# Reading a nanobody interface on PhoU

The target is PhoU, an accessory protein of the phosphate-specific transport system in Actinomycetes; the sequence used may be a single domain. Its site is mostly helical and rich in acidic side chains. The binder is a nanobody, and all structures and binding outcomes here are computed, not measured.

Target sequence: MERMRTVYREQMDNLAHSLIVMCDRVGSMHKLANKALFEADLVSAETVLSQIDSLEDLRQDAEQRAFELLAREAPVAGDLRQIVSGLYIVEDISRMGALSVHIANVARRRHPNKALPEPVEGFFREMAAVSEQMTHETRQVLIDYNVDQALALDKTDDSIDDIHQHLFTLTNDDNWPHTPAQTVDVTLLSRFYERYADHAVEVAARIVYLATGYKRDVYLDKLEDERDQRSFNQRLQALERHLRM

Starting nanobody: QVQLQESGGGLVQAGGSLRLSCAASGRTLRRYIIGWFRQAPGKEREFVAAVRWSGGSTYYADSVKGRFTISRDNAKNTVFLQMNSLKPEDTAVYYCAGLKKKELVLIEENYEYWGKGTQVTVSS

In silico complex, binder last:
Amino acid sequence: MERMRTVYREQMDNLAHSLIVMCDRVGSMHKLANKALFEADLVSAETVLSQIDSLEDLRQDAEQRAFELLAREAPVAGDLRQIVSGLYIVEDISRMGALSVHIANVARRRHPNKALPEPVEGFFREMAAVSEQMTHETRQVLIDYNVDQALALDKTDDSIDDIHQHLFTLTNDDNWPHTPAQTVDVTLLSRFYERYADHAVEVAARIVYLATGYKRDVYLDKLEDERDQRSFNQRLQALERHLRM
Amino acid sequence: QVQLQESGGGLVQAGGSLRLSCAASGRTLRRYIIGWFRQAPGKEREFVAAVRWSGGSTYYADSVKGRFTISRDNAKNTVFLQMNSLKPEDTAVYYCAGLKKKELVLIEENYEYWGKGTQVTVSS
Repeated sequence: MERMRTVYREQMDNLAHSLIVMCDRVGSMHKLANKALFEADLVSAETVLSQIDSLEDLRQDAEQRAFELLAREAPVAGDLRQIVSGLYIVEDISRMGALSVHIANVARRRHPNKALPEPVEGFFREMAAVSEQMTHETRQVLIDYNVDQALALDKTDDSIDDIHQHLFTLTNDDNWPHTPAQTVDVTLLSRFYERYADHAVEVAARIVYLATGYKRDVYLDKLEDERDQRSFNQRLQALERHLRM
Repeated sequence: QVQLQESGGGLVQAGGSLRLSCAASGRTLRRYIIGWFRQAPGKEREFVAAVRWSGGSTYYADSVKGRFTISRDNAKNTVFLQMNSLKPEDTAVYYCAGLKKKELVLIEENYEYWGKGTQVTVSS
């Protein structure tokens, strides 16, 4: 019946909306975790922790919507891919939330002291600024399925990966002057930001798949092949003009 | 799969220069960091330098900073290690290796693909 098809589309739309709501909650948690870390702000850290159950409820709601669609509607082709990709996106967003909780817990354990030694704080402020922007960009990609923006997240992630590599080098330097406890905190926090950004990139990669039908790396190879063919064609046309062909 | 082949090794006098090449092949090199390691006789293999295939970010061991330069040429699928101001202690077999970009460049065990190595000998 027409009404049953309309309800099905509403449930698909509700699943998609649930991903955006989860992303917004994680974005809020991540900002508070960053504030807790840099300001040694116990209230912010405890607020992140108080949001664990709410995020878990959102995750379970999204998963239940997906399971009901799979069980009741026998989705095929594009709808099946959308529901399955939605479950992967739920998992990626949930891990971003868990990583924000880990950041907040480091801040809470060290309160009233800052967890980060002053000489490395700038690196973490940059990672936090980039990861907050990446969360915003991930949210927009979930709304508009903008393929170019989704692809750009992989490049944005490189700056966090580079800082992560550099911090590992610093902590292994013979001249590293900080305590074992501080070194553990720096190492764990660096990994938490790197993993957070990685999951944001994975969300965007799944949207590339849904929008284009290709996995991200396959799609990028296709674009490079098309660019190479255009360049070859342009050189051929230039030669033909010189030879009056 | 990524396949790696080193070339450009040889004998050089102290203070001299040498350029190593690593020819790389594979479907999705954008997800890889290409690195160089070296192993002197009787010593453990050690990190030298690495470059991100996709973005040009570079990493160097402290012992080679300012003397060695790693670069890439995407058209040739080749990574280069330019070695200047060479010292006898740079004598080693140099290996090219491939690492997925999320892994740490200093951890040898994370490298999935290895070349066969090329000998560099720096005489006094």

Numbering runs sequentially along each chain, without an antibody scheme. Residues named below with numbers from 154 upward are the target's, and the rest are the nanobody's. Each variant is compared with its parent, the best design so far.

## Arg30→Ser

What happens when this CDR1 arginine shrinks to serine? Predicted binding is essentially unchanged, and the parent stays. Arg30 forms salt bridges with the target's Asp221 and Glu224, lies against Leu220 and hydrogen-bonds to the Asp217 backbone. Serine keeps none of this, so even a well-connected residue can be dispensable.

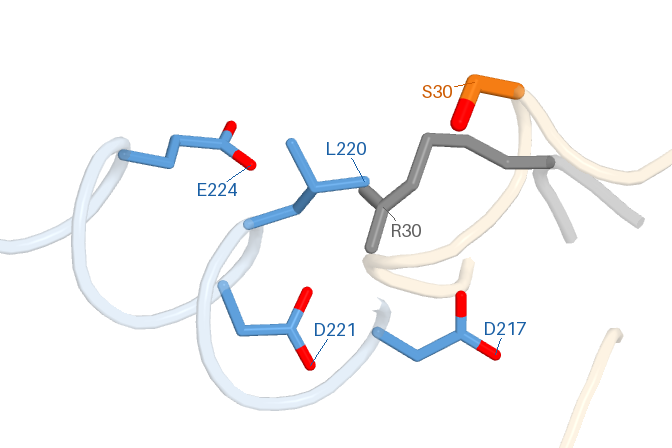
Arg30→Ser near Asp217, Leu220, Asp221 and Glu224, with the old side chain gray, the new one orange and the target's residues blue. The close-ups each come from a single predicted structure, whose polar contacts are dashed; only those that persist from model to model count as bonds in the text.

## Arg31→Gln/Ser57→Gly/Val105→Thr/Ile107→Pro

How do mutations across all three CDRs fare? The modelled interface deteriorates sharply, and the variant is dropped. In the parent, Arg31 pairs with the target's Asp217, Ser57 hydrogen-bonds to Asp162, Val105 meets Gln165 and Ile107 rests on Phe168. The variant cannot be placed reliably, and no single mutation can be blamed.

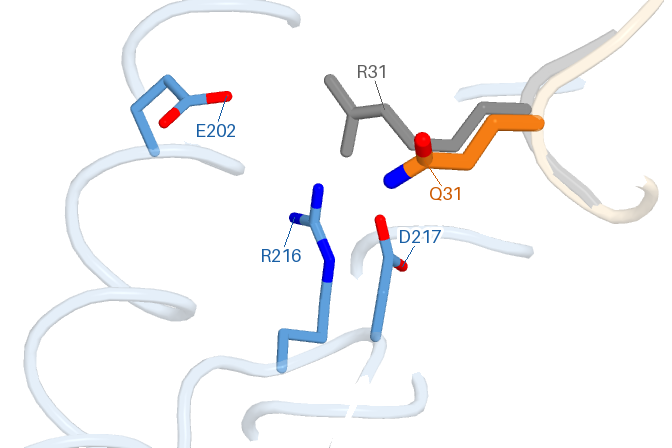
Arg31→Gln, laid onto the parent's pose, near Glu202, Arg216 and Asp217.

## Ser57→Asn

Does asparagine suit this CDR2 position? Predicted binding is greatly reduced, so serine stays. Its hydroxyl hydrogen-bonds to the target's Asp162. Asparagine can also donate hydrogen bonds, but the variant has no dependable binding geometry, perhaps because the larger amide fits poorly.

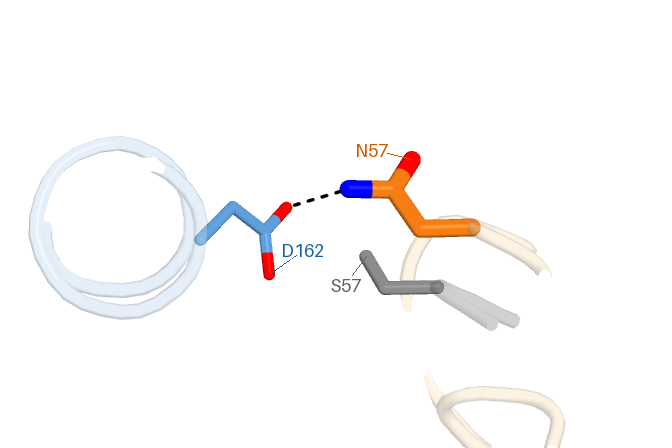
Ser57→Asn beside Asp162.

## Arg27→Tyr

What does an aromatic ring do here in CDR1? The modelled interface deteriorates severely, and the mutation is discarded. Arg27 has no persistent contact with the target, yet with tyrosine the nanobody's placement becomes uncertain. The contacts do not explain this.

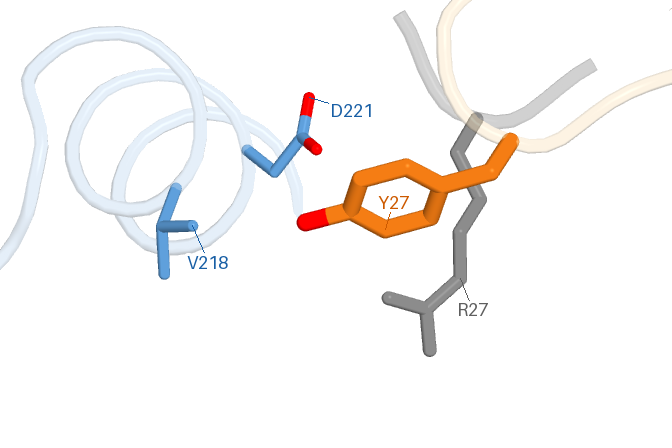
Arg27→Tyr, laid onto the parent's pose, near Val218 and Asp221.

## Arg27→Gly

And with no side chain at that position? Predicted binding is again greatly reduced, with no trustworthy placement, and the parent stands. Since a large and a tiny replacement fare alike, bulk alone is an unlikely cause. Arginine may supply long-range attraction to the acidic site or support the loop's shape.

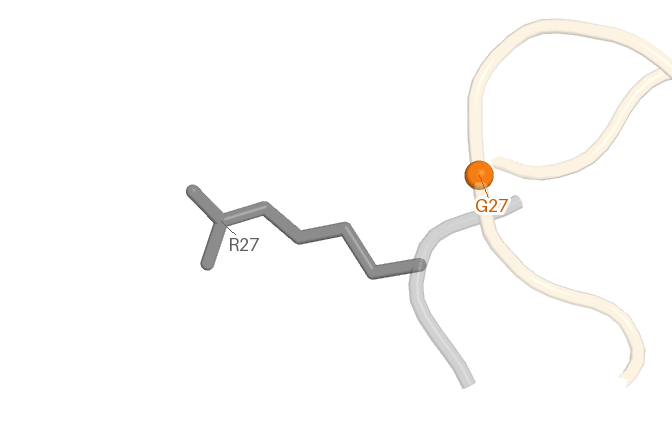
Arg27→Gly, laid onto the parent's pose, with no target residue close enough to draw.

## Ser54→Arg/Gly55→Ser/Glu103→Gly/Leu106→Arg

What follows from changing CDR2 and CDR3 together? The modelled interface improves, and this variant becomes the parent. Ser54 only grazes the target's Asp158, whereas Arg54 forms salt bridges with Asp154 and Asp158, hydrogen-bonds to the Asp154 backbone and lies along Lys155. Ser55 brushes Asp162, which Gly55 does not.

In CDR3, Gly103 keeps the backbone hydrogen bond to Gln165, while Arg106 retains leucine's contact with Phe168 and adds a hydrogen bond to Thr169. More positive charge plausibly suits the acidic surface, though this variant cannot divide the credit.

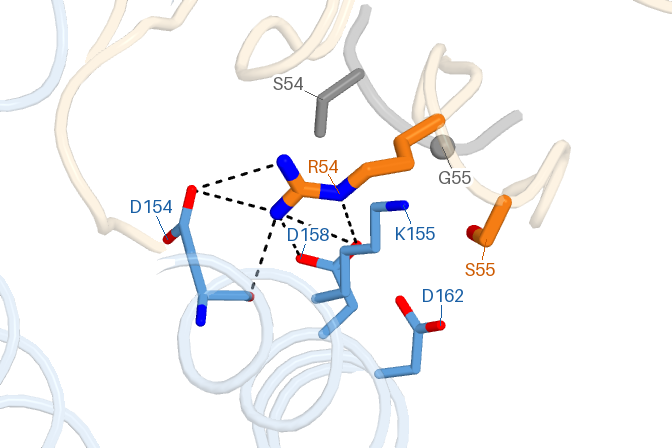
Ser54→Arg/Gly55→Ser beside Asp154, Lys155, Asp158 and Asp162.

## Thr28→Gly

How does CDR1 respond to losing this side chain? Predicted binding is improved, and Gly28 is carried forward. In the current parent, Thr28 rests against the target's Glu224; glycine only skims it and Asp221.

The neighbors rearrange. Arg27 now touches Asp221, and Arg31 trades its salt bridge with Asp154 for one with Asp221, also meeting Leu220. Arg30 gives up its contacts with Leu220 and Asp221. Glycine's flexibility may let the loop settle more favorably.

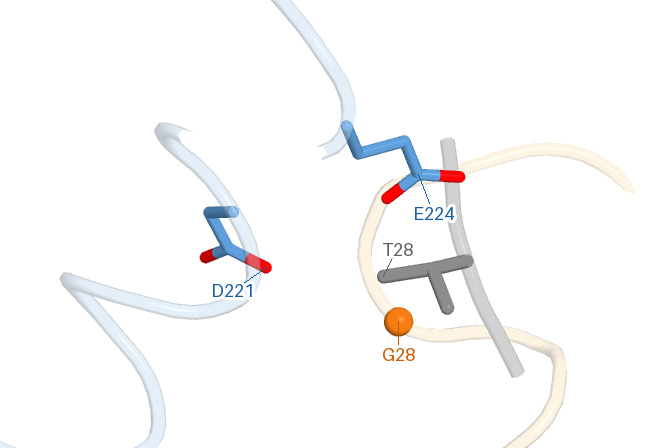
Thr28→Gly near Asp221 and Glu224.

## Gly103→Glu

What if the original glutamate returns to CDR3? Predicted binding is about the same, and the parent keeps glycine. Either residue hydrogen-bonds to the target's Gln165 through its backbone, which probably makes the side chain unimportant. Arg54 loses its salt bridge to Asp154 without evident cost.

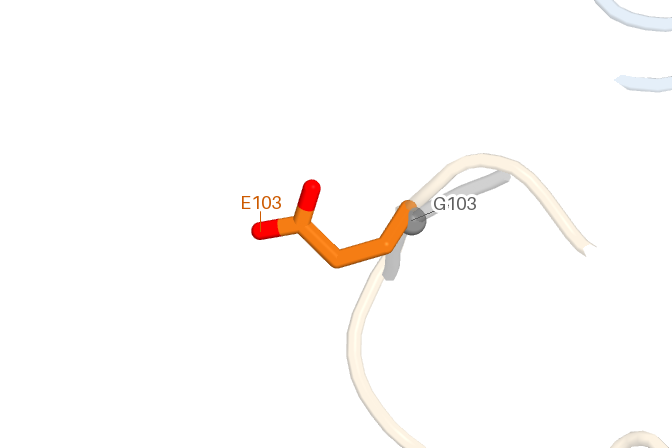
Gly103→Glu, with no target residue near enough to be shown.

## Arg52→Gln

Can a neutral polar residue replace this CDR2 arginine? The modelled interface deteriorates greatly, so Arg52 stays. It forms salt bridges with the target's Asp158, Asp161 and Asp162, while glutamine offers only a hydrogen bond to Asp158. Lys102 picks up Asp161, but Arg54 loses its pairing with Asp154. This acidic cluster appears to need a positive partner.

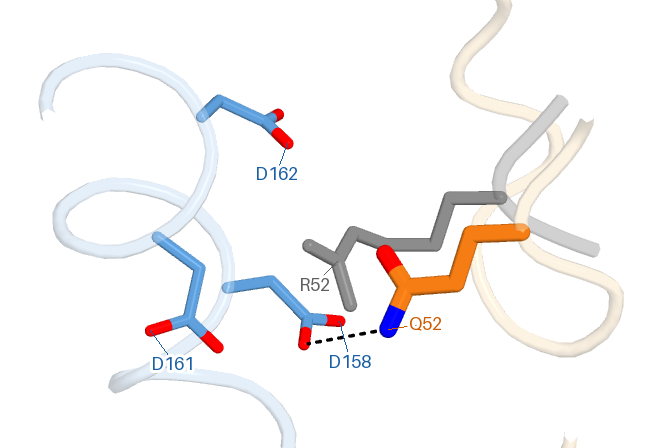
Arg52→Gln facing Asp158, Asp161 and Asp162.

## Arg27→Lys/Arg54→Tyr/Tyr59→Leu/Leu104→Phe

How does this mix of charged, aromatic and aliphatic replacements fare? Predicted binding is sharply reduced, and none is kept. Lys27 lacks the salt bridge that Arg27 now makes to the target's Asp225. Tyr54 touches Lys155 but cannot form arginine's salt bridges. Leu59 loses tyrosine's hydrogen bond to Asp162 and hardly reaches Gln165.

Phe104 extends leucine's contact with Phe168 to His164 and Gln165. Any benefit from that is hidden by the combined loss.

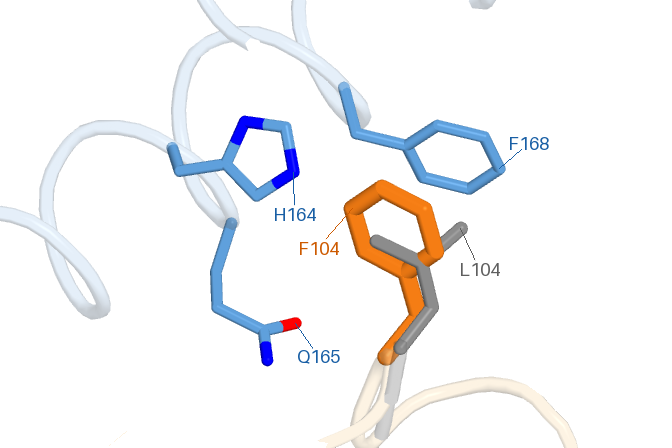
Leu104→Phe beside His164, Gln165 and Phe168.

## Arg54→Ser

What does restoring serine here do on its own? The modelled interface deteriorates, and arginine is retained. Serine hydrogen-bonds to the target's Asp158, but the salt bridges and the reach to Asp154 and Lys155 disappear. This isolates a contribution from Arg54, probably owed to its length and charge.

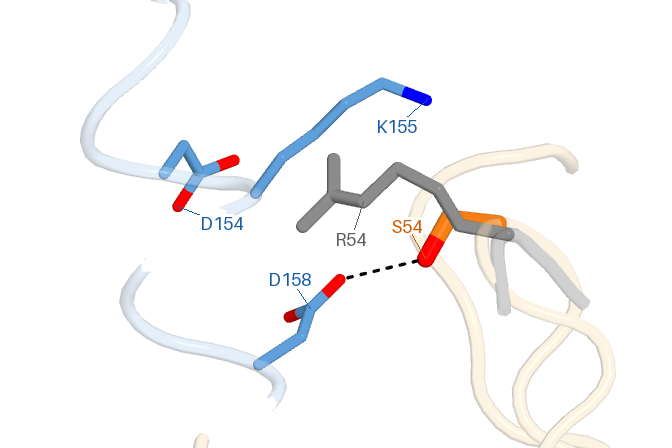
Arg54→Ser near Asp154, Lys155 and Asp158.

## Arg52→Lys/Arg54→Ser/Leu99→Pro/Arg106→Leu

What if that reversion comes with other CDR2 and CDR3 mutations? Predicted binding is greatly reduced, and the parent stands. Lys52 pairs with the target's Asp158 and Asp161 but misses Asp162, and Ser54 scarcely reaches Asp158. Leu106 keeps Phe168 but loses the hydrogen bond to Thr169.

Neither residue at 99 contacts the target consistently, though proline may reshape CDR3: Lys101 replaces Lys100 as a partner of Asp217. The drop exceeds that of Arg54→Ser alone, suggesting that the other mutations together add to the cost.

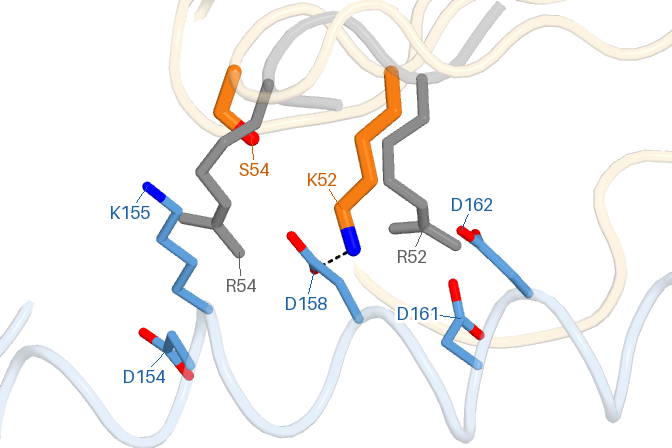
Arg52→Lys/Arg54→Ser beside Asp154, Lys155, Asp158, Asp161 and Asp162.

## Tyr59→Phe

What is the effect of removing this CDR2 hydroxyl? The modelled interface improves, making this variant the new parent. Tyr59 hydrogen-bonds to the target's Asp162 and touches Gln165. Phenylalanine gives up the bond and nestles against Asp162, Gln165 and His166. The ring's fit seems to matter more than the hydroxyl, particularly as Arg52 and Ser57 already engage Asp162.

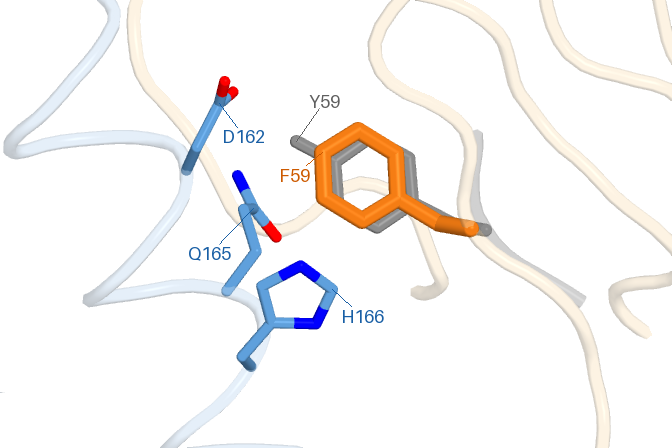
Tyr59→Phe against Asp162, Gln165 and His166.

## Lys102→Tyr

Is tyrosine a match for this CDR3 position? Predicted binding is severely reduced, so lysine remains. Lys102 forms salt bridges with the target's Asp157 and Asp198, and with tyrosine no reliable complex emerges. A bulky neutral ring probably cannot stand in for a slender positive side chain among these carboxylates.

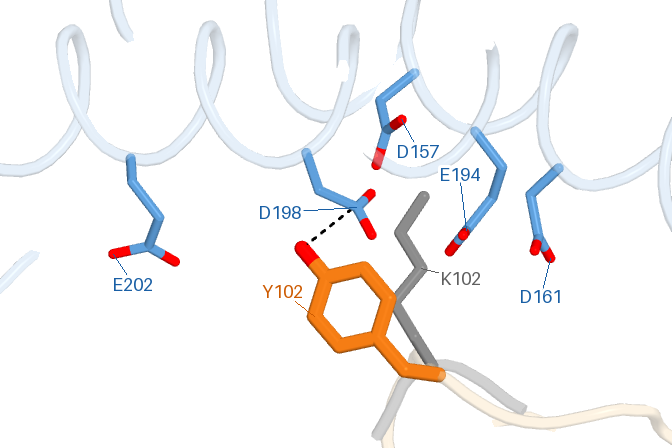
Lys102→Tyr among Asp157, Asp161, Glu194, Asp198 and Glu202.

## Arg52→Lys/Arg54→His/Thr58→His/Arg106→Ser

What comes of replacing these arginines along with a CDR2 threonine? The modelled interface deteriorates, and the variant is set aside. This time Lys52 keeps the salt bridges to the target's Asp158, Asp161 and Asp162, though without arginine's close packing. His54 hydrogen-bonds to Asp158 but leaves Asp154 and Lys155.

His58 loses threonine's faint touch on His166, and Ser106 only grazes Phe168. The loss at 54 fits the earlier serine result, but it is not isolated here.

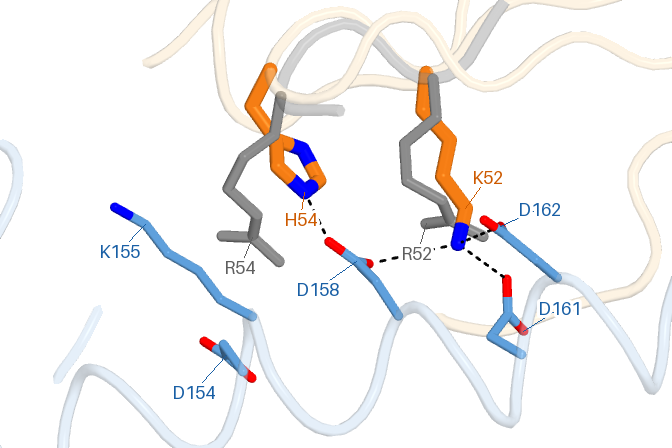
Arg52→Lys/Arg54→His near Asp154, Lys155, Asp158, Asp161 and Asp162.

## Gly28→Ser/Ser57→Gly/Phe59→Ser/Arg106→Leu

How does this set, spanning all three loops, compare? Predicted binding is greatly reduced, and the parent is kept. In the parent, Gly28 now makes a backbone hydrogen bond to the target's Glu224, Ser57 bonds to Asp162, Phe59 rests against Gln165 and its neighbors, and Arg106 meets Phe168. The variant's position is too uncertain to show which contacts survive.

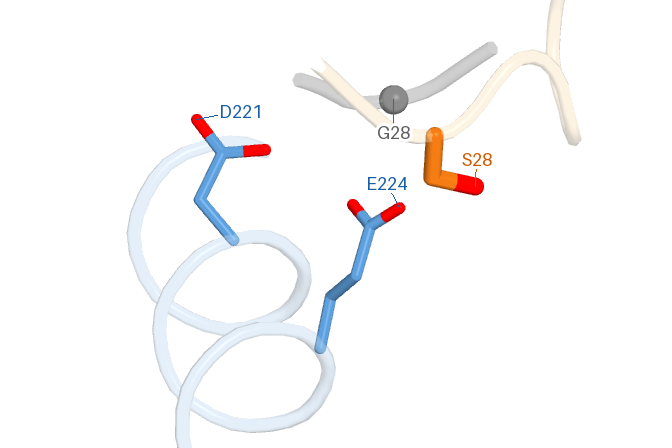
Gly28→Ser, laid onto the parent's pose, near Asp221 and Glu224.

## Gly28→Pro

What does a rigid residue do at this CDR1 position? The modelled interface deteriorates, so glycine stays. Proline, which has no backbone NH, loses the hydrogen bond to the target's Glu224. Arg27 loses Asp225, and Arg30 and Arg31 shift back toward the contacts they make with Thr28. Both comparisons suggest that a small, flexible residue suits this spot.

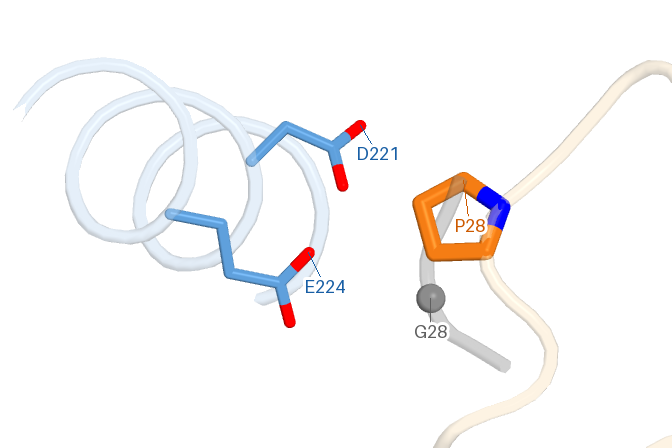
Gly28→Pro beside Asp221 and Glu224.

## The resulting design

The best design carries Thr28→Gly/Ser54→Arg/Gly55→Ser/Tyr59→Phe/Glu103→Gly/Leu106→Arg. Its predicted binding is greatly improved over the start, and its interface is modelled with confidence.

Final nanobody: QVQLQESGGGLVQAGGSLRLSCAASGRGLRRYIIGWFRQAPGKEREFVAAVRWRSGSTFYADSVKGRFTISRDNAKNTVFLQMNSLKPEDTAVYYCAGLKKKGLVRIEENYEYWGKGTQVTVSS

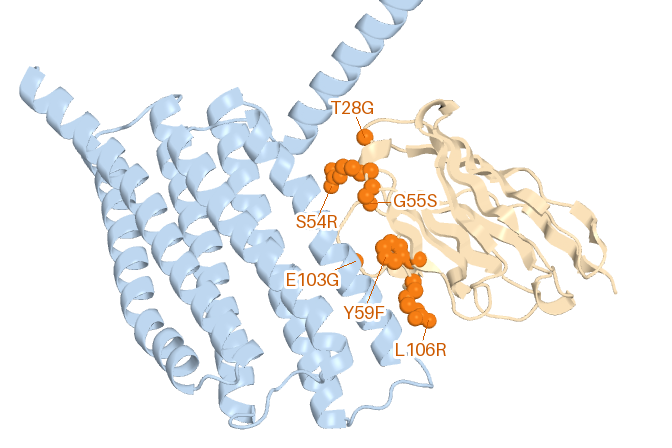
The whole final complex, with the target pale blue, the nanobody pale orange and the side chains that differ from the start as orange spheres.

## What this target wants from a binder

The predictions favor long, positive side chains facing the target's acidic clusters: Arg52 at Asp158, Asp161 and Asp162, Arg54 at Asp154 and Asp158, and Lys102 at Asp157 and Asp198. In CDR1 they favor Arg27, which ends up paired with Asp225, beside a flexible Gly28. Arg31 and Lys100 also meet the target's Asp217, although neither is tested alone.

Away from those salt bridges, fit seems to count. The predictions favor a small hydroxyl at 57 and a phenylalanine ring at 59. CDR3 holds the target's Gln165 through the backbone of Gly103 and Val105, while Leu104 and Arg106 cover Phe168.

Positions 30 and 103 tolerate the swaps tried. The predictions argue against neutral replacements at 27, 52, 54 and 102, asparagine at 57, and threonine or proline at 28.